# Editing a minibinder against a Shewanella DUF4097 protein

A lone arginine stands amid the valines and serines of this site, on a DUF4097 domain-containing protein from Shewanella benthica.

Target: MGDISINTVSGDIKAVNLTDKVLIHTISGDIVSDRLKGNIKLDTVSGAIEDQNSEGEISYKSVSGKLNANSRATKVSIEQVSGDVKVTLQKVDKLQVRSVSGDIVLSLSALESVANLESVSGDIKLELPLLINARFSLNGGPGGKIYNRYSDDKPTKEKYSPTSYLKFQTGSPTSDIKINTISGDIELTKRI

Starting binder: MSREELERIGEEFYRMAKGKGYKKSLEILFAIIDKMREEEPEYAEELGEILKRKLYELIKENN

In silico complex, binder last:
């Protein structure tokens, strides 16, 4: 099966068991997807995205719609302007998340290379497995607070800057976790 | 920075993004946010709201 491209303005889309290259774009219609596999792009402006059991490489883009997903994709990109994001991942190779004001909750069970999460004013909560091999670099910017409920490491304020930082490592670190906000809060916690 | 200066940046975004499509518009929006985060981070939140408004204007005009 070749490439699949679906564009709609207001119609809801249900996509199931599609493979290879899948592009779904809507303005206000909801996207509900299950068992997509391959190179997947799900875009909306104001519609919600509900994705389950996807695999491979996935990109989610939205302006104000909610994003809710449970994915086995190993390469994940999320761009969300102001809608809330709740995404549960498994073994991830690369994760990139960018937001302006929507709140982000991300959960993963393993990280191979890199997770980079950025927000302006939306809060970021990252849920991590009990054992992870990572270097952490968190920056709350001038207005964001850092809540580390994952380890005993505590954020510090730089002597000549209003920003709060948290840098530490776990295990034998083979991956990087970077989280940056300007005024949004950052929370690290355990995935249960 | 003044509100007027931030609005001018919003107008520049609109001009650059008009006719470029949704994907390119988001790329431009986040590039402007990145520059503001680097140069004047205390204004990035207000600029973000202005850019969101301009993005909605672009979307509305294309429908």
């Amino acid at each position: 099966m070749g490439d699949i491209s679906i564009n709609t303005v207001s119609g809801d889309i249900k996509a199931v068991n599609l493979t290879d290259k899948v592009l779904i774009h809507t303005i206000s219609g909801d996207i509900v997807s299950d068992r997509l596999k391959g190179n997947i792009k799900l875009d909306t402006v104001s519609g919600a995205i509900e994705d389950q059991n996807s695999e491979g490489e996935i990109s989610y883009k939205s302006v104000s719609g909610k994003l809710n997903a449970n994915s086995r994709a190993t390469k994940v990109s999320i761009e969300q302007v102001s809608g809330d994001v709740k995404v549960t991942l498994q073994k991830v190779d690369k994760l990139q998340v960018r937001s302006v004001s929507g709140d982000i909750v991300l959960s993963l069970s393993a990280l191979e290379s890199v997770a980079n999460l950025e927000s302006v004013s939306g809060d970021i909560k990252l849920e991590l497995p009990l054992l992870i091999n990572a270097r952490f670099s968190l920056n709350g910017g001038p207005g964001g607070k850092i809540y580390n409920r994952y380890s005993d490491d505590k954020p510090t304020k730089e002597k000549y800057s209003p920003t709060s930082y948290l840098k530490f490592q776990t295990g034998s670190p083979t991956s990087d976790i970077k989280i940056n906000t300007i005024s949004g809060d950052i929370e690290l916690t355990k995935r249960i | 920075m003044s509100r007027e200066e931030l609005e001018r940046i919003g107008e520049e975004f609109y001009r650059m993004a008009k006719g470029k499509g949704y994907k390119k518009s988001l790329e431009i929006l986040f590039a402007i946010i990145d520059k503001m985060r680097e140069e004047e981070p205390e204004y990035a939140e207000e600029l973000g709201e202005i850019l969101k408004r301009k993005l909605y204007e672009l979307i509305k005009e294309n429908n």

The target's Arg98 forms a salt bridge with the binder's Asp34, while binder helices 2 and 3 lie across the neighboring strands and loops. All structures, and all verdicts on binding, are computed rather than measured. Each step edits the best design so far and is compared with it. Edited residues belong to the binder, and their partners to the target.

## Ala44Glu + Glu45Tyr + Lys52Gln

On helix 3, Ala44 grazes Val120 and Ile182, Glu45 packs against Ser121 and hydrogen-bonds to Ser183, and Lys52 lies on Val81 and Ser82 while bonding to Ser101. Carrying these edits, the binder forms a far weaker predicted interaction, with no reliable pose. Disturbing two hydrogen bonds and placing charge beside hydrophobic residues could both contribute.

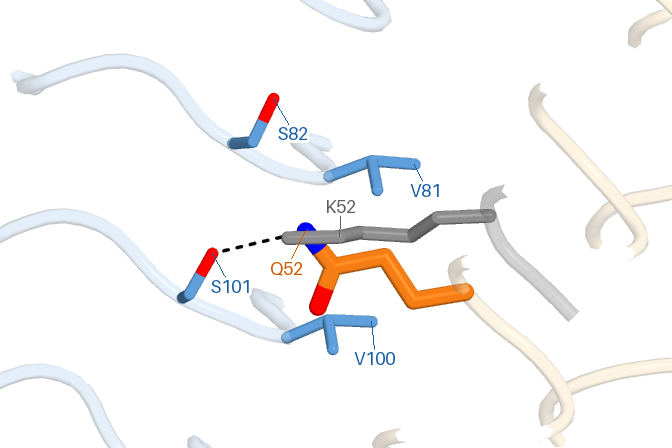
Lys52Gln near target Val81, Ser82, Val100 and Ser101, with the old side chain gray, the new one orange and target residues blue. Here and below, any dashes link polar atoms that lie close in one sampled model; some don't hold up in repeat predictions, and the text doesn't count them.

## Leu55Ile

Leu55, on helix 3, rests against Val63. The variant's modelled engagement likely remains steady. Isoleucine keeps that contact, suggesting that either hydrophobic shape serves. Leucine stays.

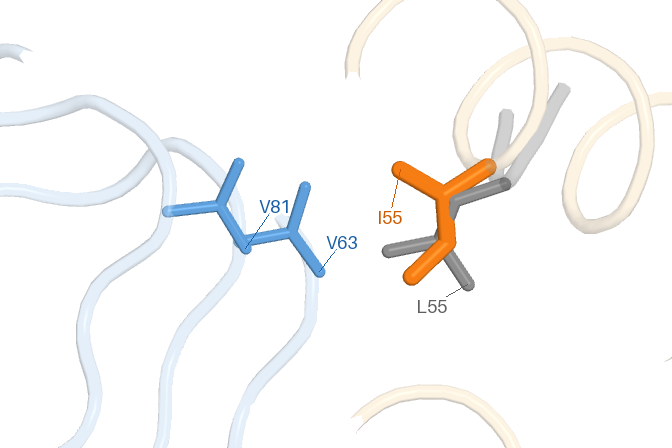
Leu55Ile beside target Val63 and Val81.

## Lys23Asn

Lys23, on helix 2, only brushes the target's Lys61. The variant is predicted to bind about as well. Asparagine packs against Lys61 and hydrogen-bonds to it, but the binder's Lys52 loses its bond to Ser101, perhaps cancelling the gain. The edit is not kept.

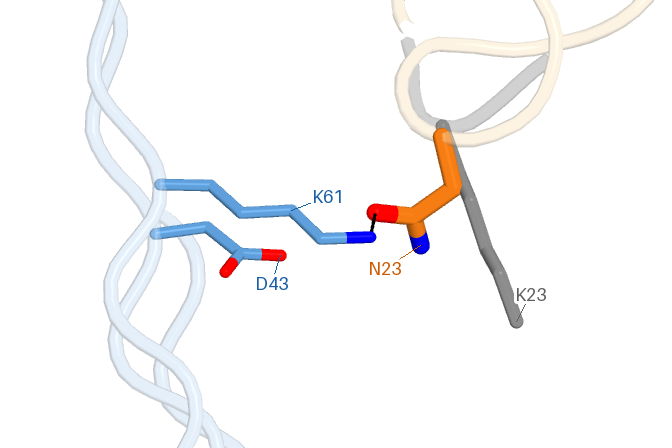
Lys23Asn near target Asp43 and Lys61.

## Leu26His + Ile33Val

On helix 2, Leu26 leans on Lys61 and Ile33 skims Val120. Following these edits, the binder is expected to bind more weakly, and its placement is uncertain. Leucine may suit the lysine's hydrocarbon stem better than histidine does, though shortening Ile33 could also matter.

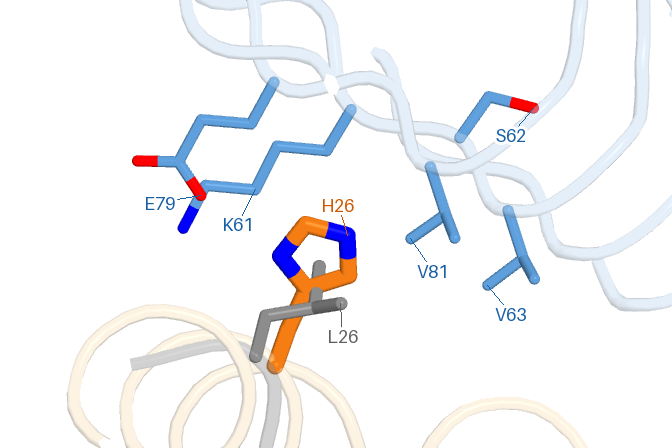
Leu26His among target Lys61, Ser62, Val63, Glu79 and Val81.

## Leu26Asn + Glu49Trp

Leu26 covers Lys61, while Glu49 on helix 3 just reaches Ser101. The computed interaction is far weaker, and no dependable pose emerges. Asparagine offers less hydrophobic surface, and tryptophan may crowd the serine-rich loops.

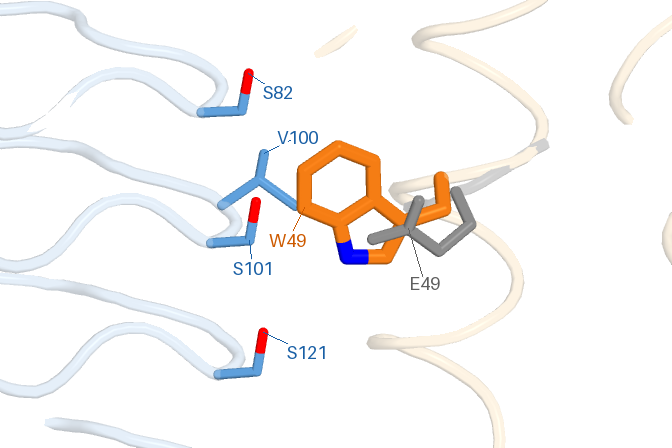
Glu49Trp near target Ser82, Val100, Ser101 and Ser121, with the variant overlaid on the earlier pose.

## Tyr14Phe + Tyr22Leu + Arg37Leu

Tyr14, on helix 1, has no lasting target contact. On helix 2, Tyr22 touches His25, Asp43, Val45 and Val63 and bonds to the Thr44 backbone; Arg37 touches Ile182 and bonds to the Ser119 backbone. Predicted engagement holds steady, but the binder sits differently. Leu22 now meets Asn7 and Thr8, Leu37 meets Glu79, and Phe14 remains uninvolved. Losing both backbone bonds may free the binder to shift. The starting design remains the best so far.

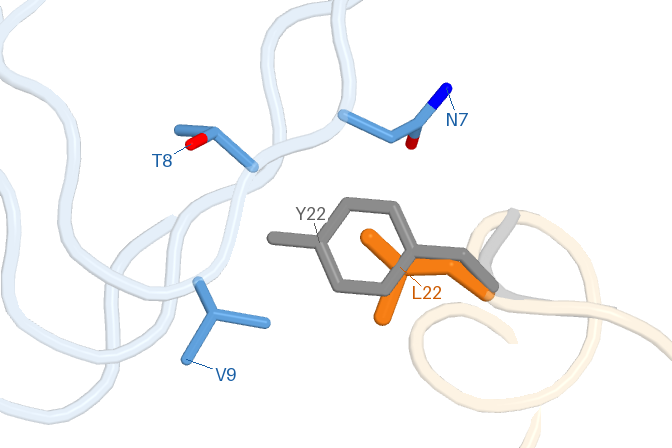
Tyr22Leu near target Asn7, Thr8 and Val9, with the old binder overlaid on the new pose.

## Leu29Glu + Asp34Pro

On helix 2, Leu29 grazes Val100, and Asp34 pairs with Arg98 while sitting near the like-charged Glu118. This variant is predicted to bind far worse, with no credible pose. Proline cannot make the salt bridge and tends to break helices, while glutamate brings charge toward a valine. Either could be responsible.

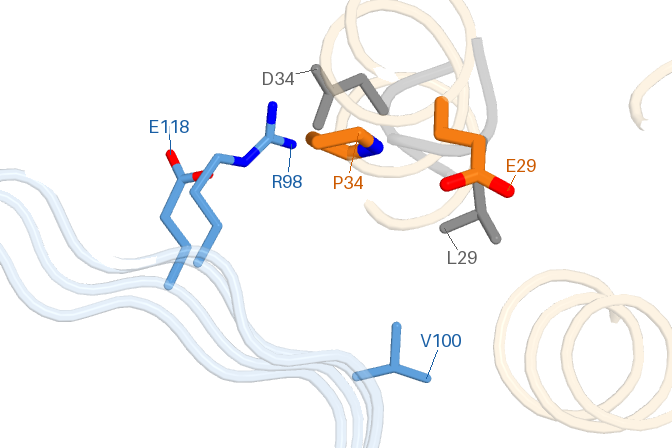
Asp34Pro and Leu29Glu near target Arg98, Val100 and Glu118, with the variant overlaid on the earlier pose.

## Glu45Phe + Glu49Asp + Asn63Glu

Glu45 bonds to Ser183, Glu49 brushes Ser101, and the binder's terminal Asn63 skims Ile27. With these edits, modelled binding weakens and the pose is unresolved. Phenylalanine cannot replace the hydrogen bond, a plausible but unisolated cause.

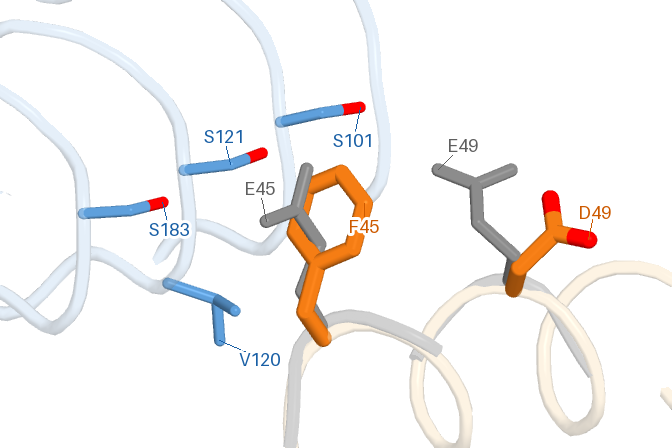
Glu45Phe and Glu49Asp near target Ser101, Val120, Ser121 and Ser183.

## Glu45Gln

Glu45 lies against Ser121 and bonds to Ser183. Carrying glutamine, the binder forms a weaker predicted interaction and has no trustworthy pose. The two side chains are nearly the same size, so the charged carboxylate probably matters: it accepts a serine's hydrogen bond more strongly than an amide does.

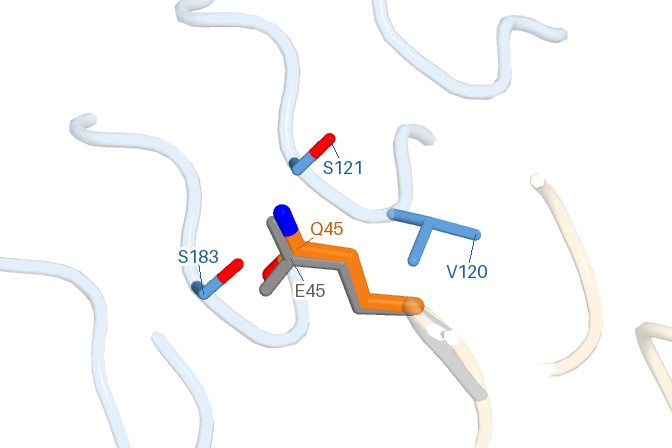
Glu45Gln near target Val120, Ser121 and Ser183, with the variant overlaid on the earlier pose.

## Tyr22Arg + Leu29Ala + Arg37Val

Tyr22 spans the patch from His25 to Val63, Leu29 grazes Val100, and Arg37 bonds to the Ser119 backbone. Computed engagement fades, leaving the placement in doubt. Arginine may suit the partly hydrophobic patch poorly, alanine removes packing surface, and valine cannot make the side-chain bond.

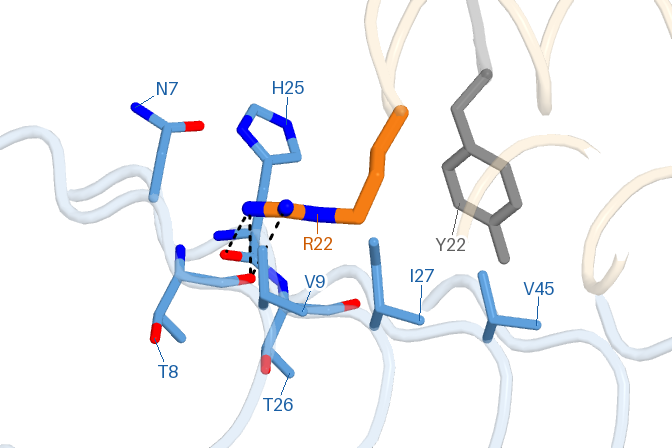
Tyr22Arg near target Asn7, Thr8, Val9, His25, Thr26, Ile27 and Val45.

## Tyr22Leu

Tyr22 contacts His25, Asp43, Val45 and Val63 and bonds to the Thr44 backbone. With this edit alone, the binder is predicted to bind better and becomes the best design so far. Leucine packs only against His25, so the contacts do not explain the gain. A smaller hydrophobic group may simply seat more easily.

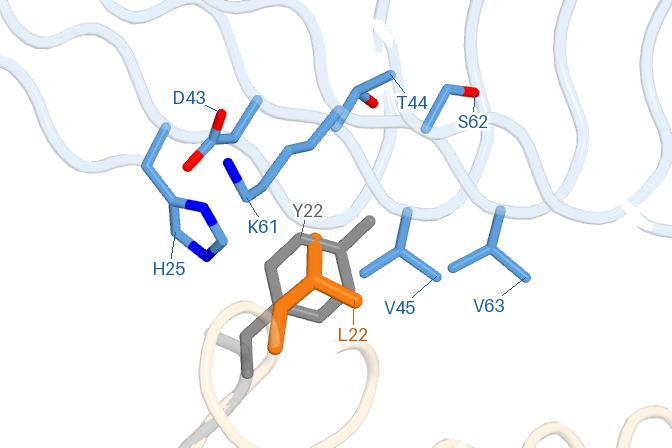
Tyr22Leu near target His25, Asp43, Thr44, Val45, Lys61, Ser62 and Val63.

## Leu55Ile

In the design carrying Leu22, Leu55 still rests on Val63. Following the edit, expected binding is about as strong as before. Isoleucine again preserves the contact with no apparent advantage, so leucine stays.

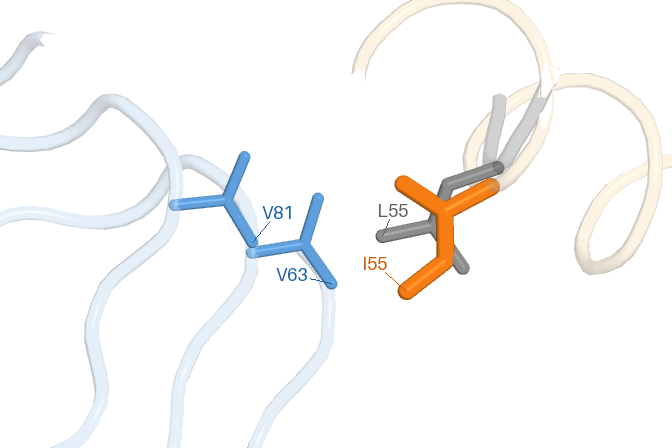
Leu55Ile next to target Val63 and Val81.

## Leu26Asp + Glu45Leu

Leu26 packs against Lys61; Glu45 touches Val120 and Ser121 and bonds to Ser183. The predicted interaction is far weaker, without a reliable pose. Any attraction between aspartate and Lys61 seems insufficient to offset losing both the leucine's packing and the glutamate's bond.

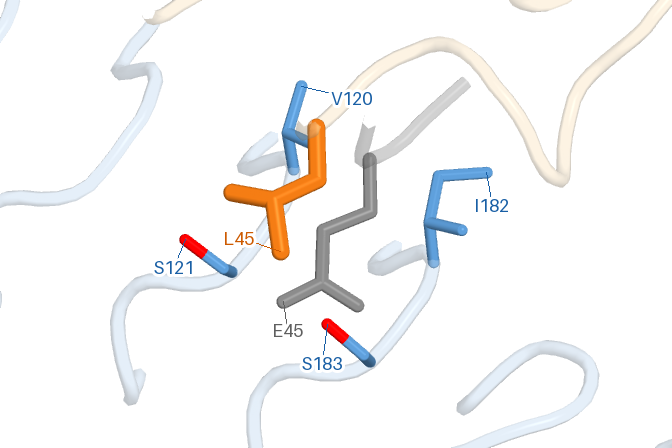
Glu45Leu near target Val120, Ser121, Ile182 and Ser183.

## Arg37Gln + Pro41Ile + Glu49Asn

Arg37 bonds to the Ser119 backbone and touches Ile182. On helix 3, Pro41 skims Pro142 and Ile182, and Glu49 brushes Ser101 and Ser121. Modelled engagement fades sharply, and no convincing pose is found. Glutamine may fall short of the backbone, and replacing proline may alter how helix 3 begins.

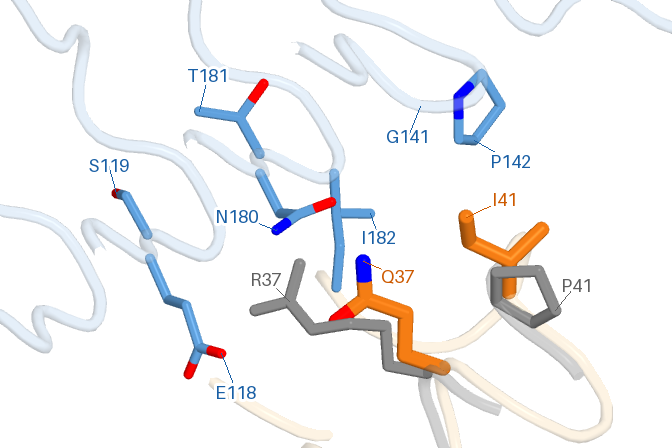
Arg37Gln and Pro41Ile near target Glu118, Ser119, Gly141, Pro142, Asn180, Thr181 and Ile182.

## Glu42Leu + Gly48Ala + Ile59Leu

Along helix 3, Glu42 grazes Pro142, Gly48 grazes Val100, and Ile59 rests on Val45 and Val63. The variant is predicted to bind better, and all three edits carry forward. Leu42 packs against Pro142, Ala48 reaches Val120, and Leu59 keeps Val45. Added hydrophobic contact and a steadier helix without glycine may both help, though no single edit can be credited.

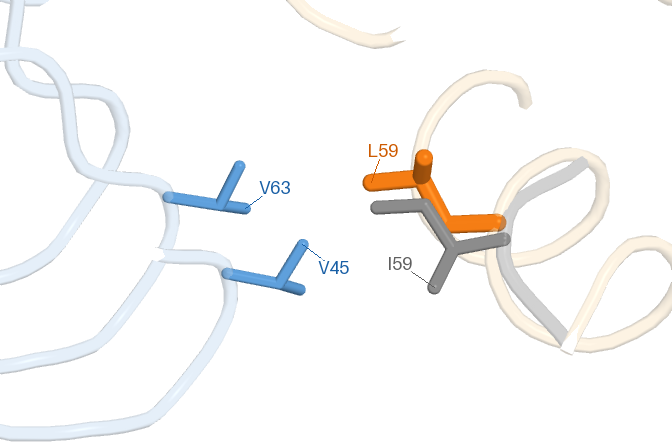
Ile59Leu beside target Val45 and Val63.

## Ser25Thr + Ala44Leu

Ser25, on helix 2, has no steady partner, and Ala44 only just reaches Val120 and Ile182. Following these edits, the binder is expected to bind more strongly, and both are kept. Leu44 packs against those two residues, while Thr25 still lacks a partner. Elsewhere, binder Leu55 gains Val81, Phe30 loses Ser99, and Arg37 loses Ile182. Filling the hydrophobic gap is a plausible reason, although threonine may contribute indirectly.

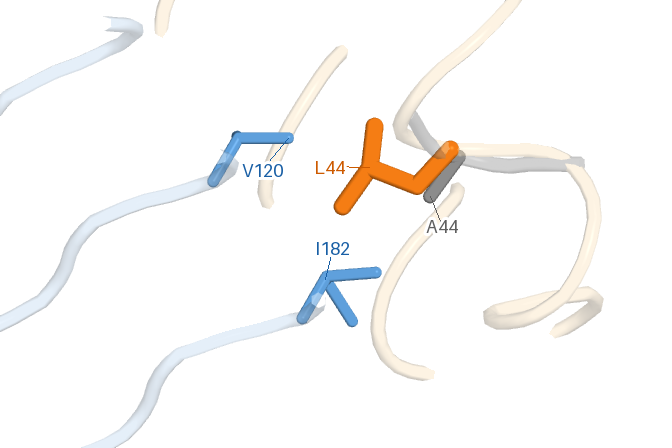
Ala44Leu beside target Val120 and Ile182.

## The resulting design

The best design overall carries Tyr22Leu + Ser25Thr + Glu42Leu + Ala44Leu + Gly48Ala + Ile59Leu. Its modelled interface is confident, and its predicted binding is far better than the starting binder's.

Final binder: MSREELERIGEEFYRMAKGKGLKKTLEILFAIIDKMREEEPLYLEELAEILKRKLYELLKENN

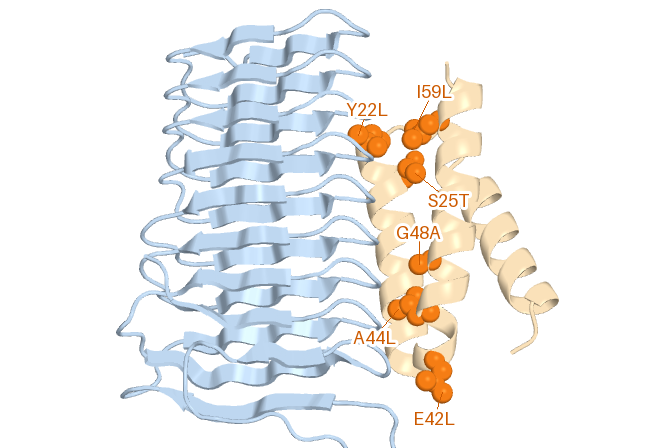
The whole final complex, with the target pale blue, the binder pale orange and side chains that differ from the start as orange spheres.

## What this target wants from a binder

The predictions favor aliphatic side chains along helix 3: binder Leu42 on target Pro142, Leu44 on Val120 and Ile182, Ala48 on Val120, leucine or isoleucine at 55 on Val63, and Leu59 on Val45 and Val63. Binder Tyr56 also covers Val63 and bonds to Ser82. On helix 2, leucine is preferred to tyrosine at 22, against His25, while Leu26 rests on Lys61 and Phe30 on Glu79, Arg98 and Val100.

Polar anchors complete the modelled interface. The best supported is binder Glu45 with target Ser183, where even glutamine falls short. Binder Asp34 with Arg98, Arg37 with the Ser119 backbone, and Lys52 with Ser101 also persist, though none was edited alone.

The predictions discourage replacing Glu45 and, more tentatively because these edits came in groups, placing polar residues at 26, glutamate at 29 or 44, or proline at 34.